Researcher: An exposed isoleucine juts from a helix of our target, a DUF3343 domain-containing protein from Eubacteriales.

The target sequence is MAEETHTRRNFLRRDRENRCFMTFPNTTEAIKMEACCHAAGLPGRLVPVPGEITAGCGLAWMAERSWREEMEKLAENSRVIYEAVYEN

The starting minibinder is MIEFGGFSIDRIIKIFLELFKEEDADYSAIIYHFAKELKESGDKEFIRQFIRHLSSAVKNVKPEDEIGKLAKKVAKYFIKKLEKILKELEDES

Modelled complex:
């Protein structure tokens, strides 16, 4: 009786998308970050925080993980108050 | 125009209506935190205007698919939470 020794797995987990999430203490700072990113041409969007993240006002700025350093610098330079950045 | 945190009511509503189209989300938490921010502001007139503008925006959204229907349902829940906050503030004054 032959068994399949390995299986291709289709993961639809968020961690496969190489995303990072910046969280904020209130809604106003989250919206400010979206505005700053749009003005700077930084890809991403405002999303509800993933269920694993219990932080802030429930909103996060989501971008590809490769943009993490630039979004952190943009927030700091624009004086956006953020709490943390989480990676998937 | 009436603003909160430097953003117009209509800008904020547009952001929320797009957010309510996101799948797999905790809308209750988002609504709770914003409602709490509004209650802490104590600005009853802003809250009245926000409810009025949100109600109008919801009526103008045509439910064409399941995502749009969900966004409308979530927005109506949002309105109910804000109406409760407004009543609490009115009862305190």

How should I read the comparisons?

Modeller: Both the structures and the changes in binding are computed, not measured.

Researcher: What does serine in place of binder Ile15 do?

Modeller: Ile15, in the first helix, rests against target Ile31. The edit is predicted to improve binding and is kept. Serine still touches Ile31 and adds a hydrogen bond to target Glu34, so a small hydroxyl probably suits this partly charged spot.

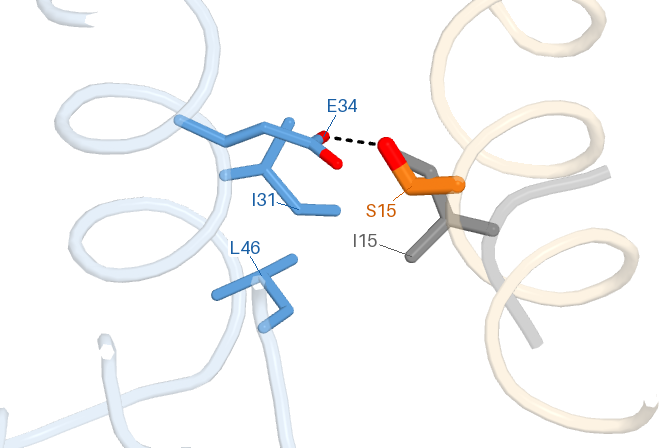
Serine in place of Ile15 near target Ile31, Glu34 and Leu46, with the old side chain gray, the new orange and target residues blue. Throughout, dashed lines are the polar contacts of just the one model drawn; a bond that most other predictions lack is treated as absent in the text.

Researcher: And leucine in place of Phe7, a loop residue touching target Ile31 and Lys32?

Modeller: It scores about level with the best design so far, so phenylalanine stays. Leucine reaches both residues plus target Thr28, suggesting that either hydrophobic side chain serves.

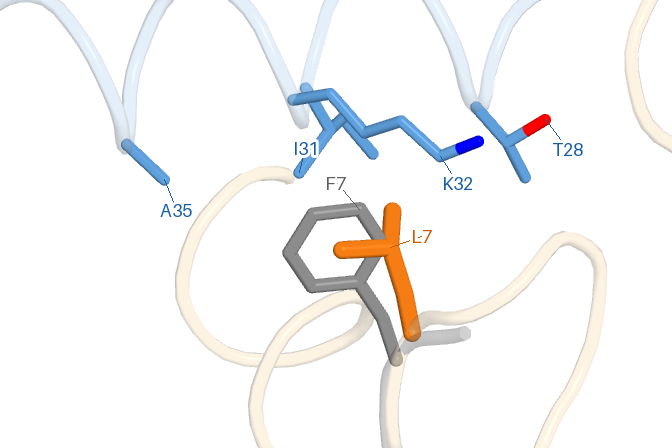
Leucine in place of Phe7, by target Thr28, Ile31 and Lys32.

Researcher: What about lysine in place of Phe7, proline in place of Glu22 and glutamate in place of Asp26?

Modeller: All sit in loops. Phe7 covers target Ile31 and Lys32, Glu22 grazes target Arg45, and Asp26 has no lasting contact. The calculation strongly disfavors this design and finds no reliable placement. Lysine might repel Lys32, or proline distort the loop, but their effects cannot be separated.

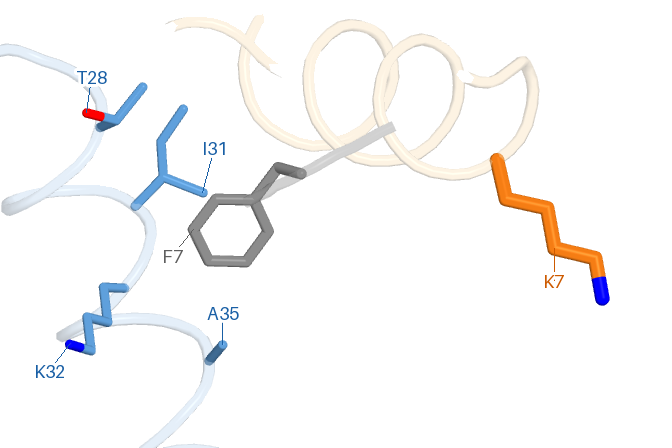
Lysine in place of Phe7, overlaid on the earlier pose near target Ile31 and Lys32.

Researcher: Take serine in place of Phe16, threonine in place of Phe34 and arginine in place of Glu37.

Modeller: The original helical residues all meet target Thr27. Glu37 also hydrogen-bonds to it and touches target Asn26. The predicted loss is large, with no dependable binding arrangement. Together, the edits probably dismantle the fit around Thr27.

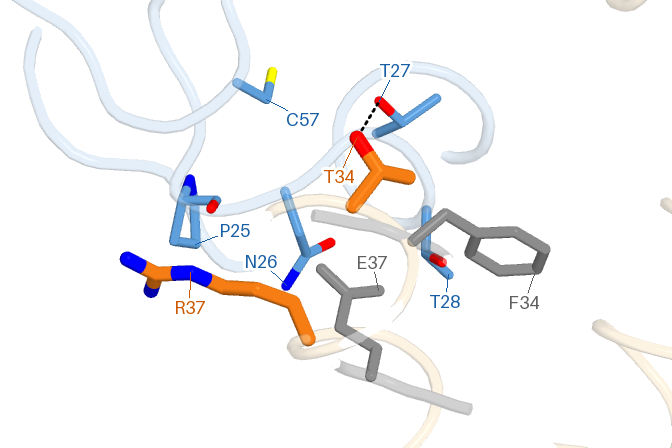
Arginine in place of Glu37 and threonine in place of Phe34, near target Asn26 and Thr27.

Researcher: How about leucine in place of Phe16, valine in place of Leu19 and alanine in place of Gly68?

Modeller: In the first helix, Phe16 touches target Thr27, and Leu19 meets target Leu46, Val47 and Leu59. Gly68, in the fourth, has no stable contact. This design is superior by the score, and all three edits carry forward.

Leu16 only brushes target Leu59. Val19 keeps the hydrophobic strand contacts and adds target Pro48, while binder Glu22 settles against Val47 and Pro48. Smaller side chains may seat more closely, and alanine may steady its helix, but no single edit can take the credit.

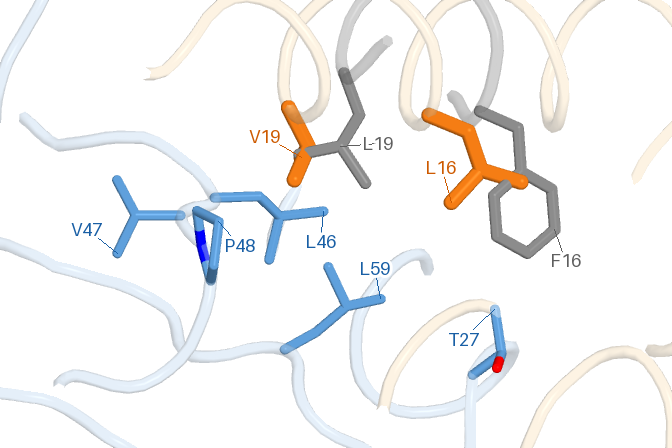
Valine in place of Leu19 and leucine in place of Phe16, near target Thr27, Val47, Pro48 and Leu59.

Researcher: What follows from tyrosine in place of Arg11, the first-helix residue salt-bridged to target Glu34?

Modeller: It scores far below the best design so far. Tyrosine hydrogen-bonds to the backbone of target Ala35 and Ala39, the binder shifts, and its Phe7 and Ser15 leave target Ile31. The charge pair may help hold the helix in register.

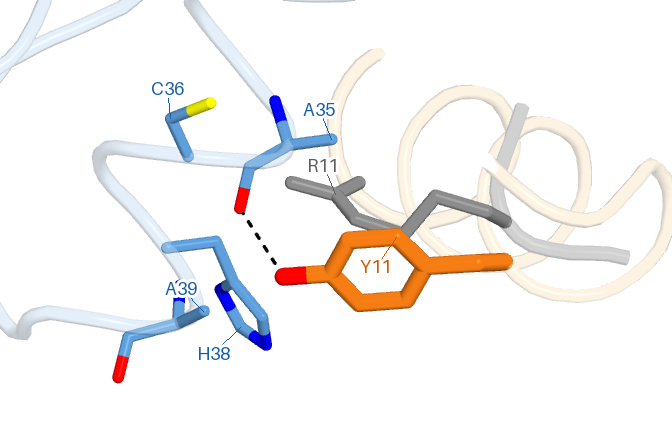
Tyrosine in place of Arg11 near target Ala35 and Ala39, with the old binder overlaid on the new pose.

Researcher: And tyrosine in place of Phe4, a loop residue lying against target Thr28?

Modeller: That is predicted to impair binding. Tyrosine touches Thr28 too, so the contacts leave the loss unexplained.

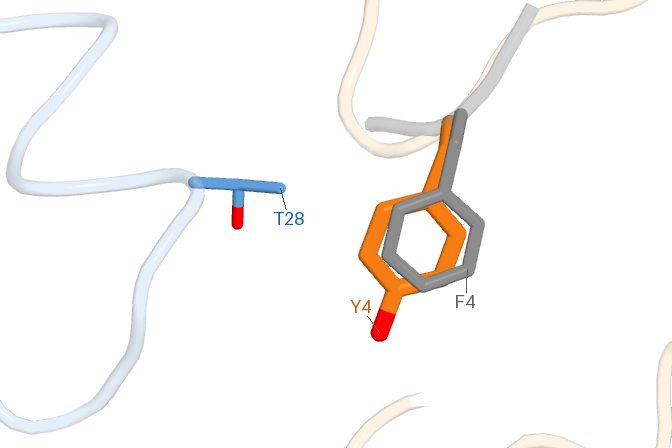
Tyrosine in place of Phe4, beside target Thr28.

Researcher: What about alanine in place of Lys44, in the third helix, with no regular target partner?

Modeller: The prediction is essentially unchanged, and lysine stays. Alanine has no partner either, which probably explains it.

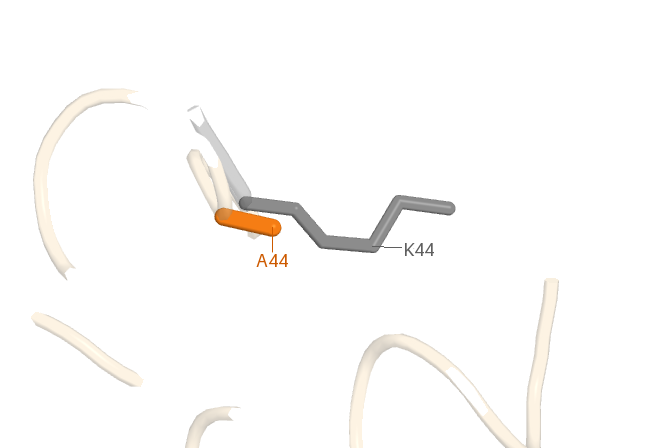
Alanine in place of Lys44, with no target residue nearby.

Researcher: How does histidine in place of Glu37 fare?

Modeller: From the second helix, Glu37 touches target Asn26 and hydrogen-bonds to both the backbone and side chain of target Thr27. The edit is heavily disfavored by the calculation. Histidine keeps Asn26 but bonds to target Thr28 as the binder moves. Its ring probably cannot reproduce the carboxylate's hold on Thr27.

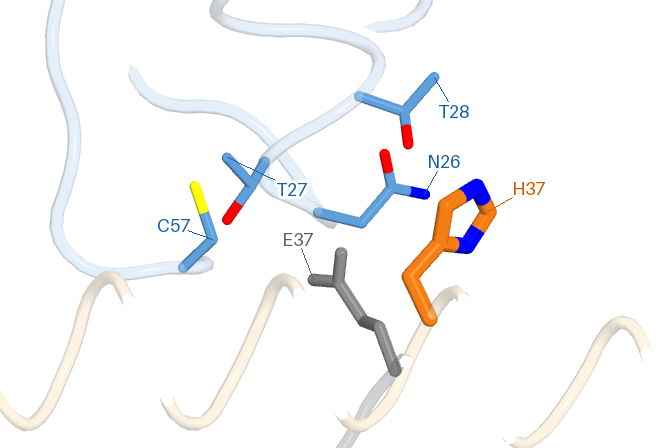
Histidine in place of Glu37, near target Asn26, Thr27 and Thr28.

Researcher: Consider leucine in place of Glu23, a loop residue salt-bridged to target Arg8.

Modeller: There is no clear predicted gain or loss, so glutamate remains. Leucine makes no lasting contact, suggesting that this bridge is dispensable.

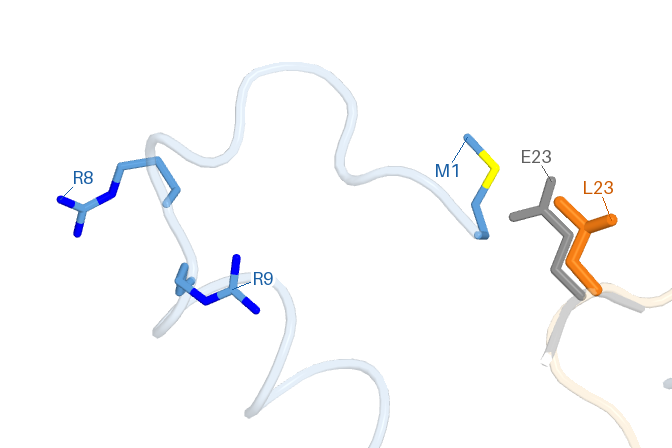
Leucine in place of Glu23, near target Arg8 and Arg9.

Researcher: What of aspartate in place of Glu22, glutamate in place of Lys84 and valine in place of Leu89?

Modeller: Glu22 lies against target Phe11, Val47 and Pro48 and pairs with target Arg45. The other two, in the fourth helix, lack steady contacts. This design is inferior by the score. None of the new residues engages the target. Aspartate may be too short, though the helix edits could also contribute.

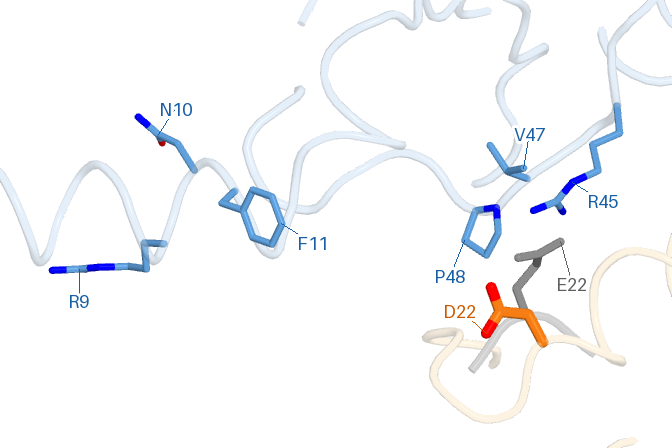
Aspartate in place of Glu22, near target Phe11, Arg45, Val47 and Pro48.

Researcher: And aspartate in place of Glu23, the partner of target Arg8?

Modeller: That brings a large predicted loss. Aspartate loses Arg8, the binder shifts, its Arg11 parts from target Glu34, and its Phe7 and Ser15 leave target Ile31. Leucine gives up Arg8 without penalty, so that lost bridge cannot be the whole explanation. Aspartate may favor a different loop shape.

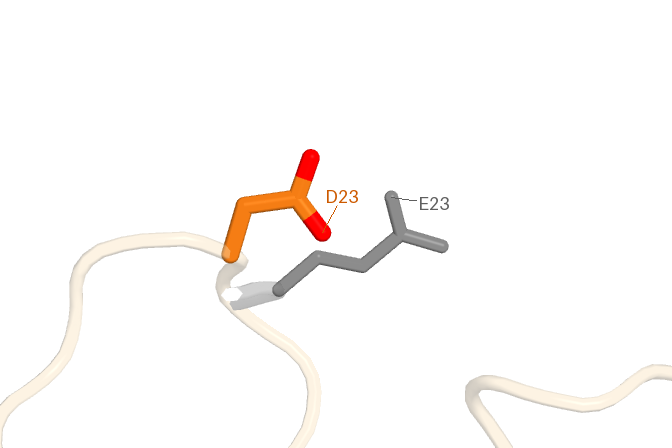
Aspartate in place of Glu23, with the old binder overlaid on the new pose and no target residue nearby.

Researcher: Suppose we have tyrosine in place of Arg11, phenylalanine in place of Ala29 and alanine in place of Lys87.

Modeller: Arg11 pairs with target Glu34, Ala29 in the second helix skims target Cys57 and Gly58, and Lys87 in the fourth has no steady partner. The design scores far below the best design so far. With the binder displaced, Tyr11 meets target Ala35, Phe29 meets Gly58, and Ser15 leaves target Ile31. Tyrosine alone is strongly disfavored, so it may suffice to explain this.

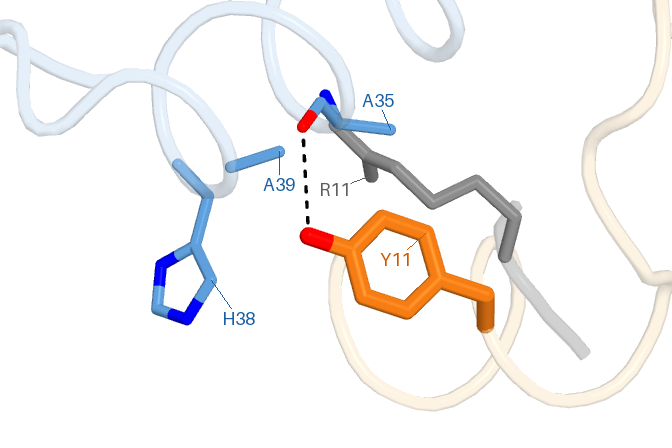
Tyrosine in place of Arg11 near target Ala35, His38 and Ala39, with the old binder overlaid on the new pose.

Researcher: What happens with valine in place of Phe34, which leans on target Thr27 from the second helix?

Modeller: It is predicted to impair binding severely, and no trustworthy placement emerges. Valine probably cannot fill the ring's space and may also weaken the helix.

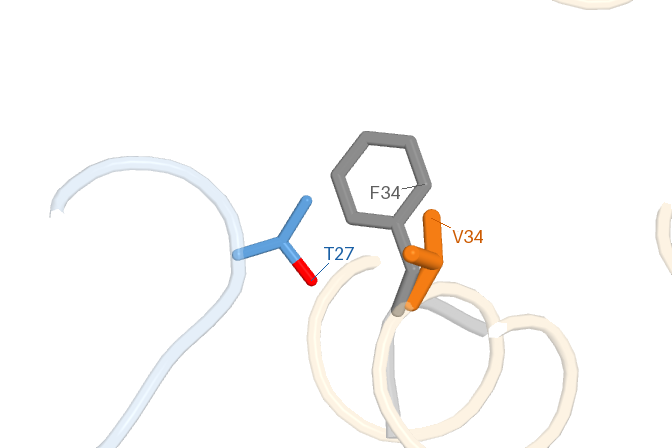
Valine in place of Phe34, overlaid on the earlier pose beside target Thr27.

Researcher: And asparagine in place of Ile67, a fourth-helix residue just grazing target Arg8?

Modeller: The two score about alike, so isoleucine stays. Asparagine makes no stable contact, and that glancing touch seems to matter little.

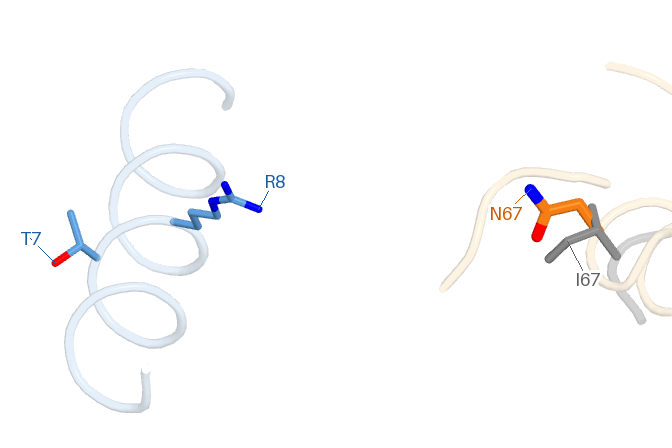
Asparagine in place of Ile67, near target Thr7 and Arg8.

Researcher: How about phenylalanine in place of Arg11, aspartate in place of Leu16 and alanine in place of Val19?

Modeller: Along the first helix, Arg11 pairs with target Glu34, Leu16 brushes target Leu59, and Val19 covers target Leu46, Val47, Pro48 and Leu59. The calculation sharply disfavors the combination and cannot place it with confidence. Removing a salt bridge, putting charge by a hydrophobic patch and shrinking its cover could each contribute.

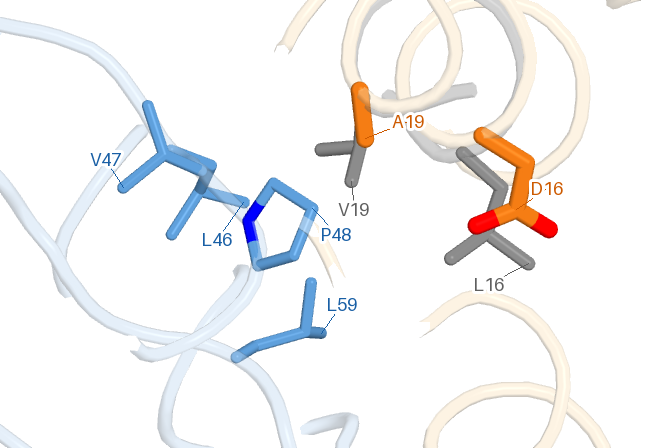
Alanine in place of Val19 and aspartate in place of Leu16, overlaid on the earlier pose near target Leu46, Val47, Pro48 and Leu59.

Researcher: Which design is best overall?

Modeller: The one carrying Ser15, Leu16, Val19 and Ala68. It scores far above the start, with a confidently predicted interface.

Its sequence is MIEFGGFSIDRIIKSLLEVFKEEDADYSAIIYHFAKELKESGDKEFIRQFIRHLSSAVKNVKPEDEIAKLAKKVAKYFIKKLEKILKELEDES

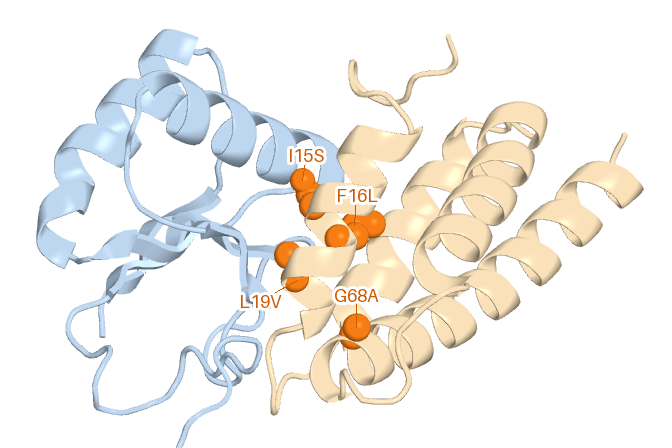
The final complex, with the target pale blue, the binder pale orange and side chains differing from the start as orange spheres.

Researcher: What does this target want from a binder?

Modeller: The predictions favor hydrophobic cover for target Ile31 from binder Phe7 and Ile12, with leucine also acceptable at 7, and for the target's strands from Val19 and Ile30. Around target Thr27, they favor the bulk of binder Phe34 and the carboxylate of Glu37. Target Glu34 is best served by binder Arg11 and a small hydroxyl at 15, and target Arg45 probably by a full-length glutamate at 22.

The single edits to avoid in the binder are tyrosine at 4 or 11, aspartate at 23, valine at 34 and histidine at 37. Charge at 7 or 16 also looks unfavorable, though that evidence comes only from combined edits.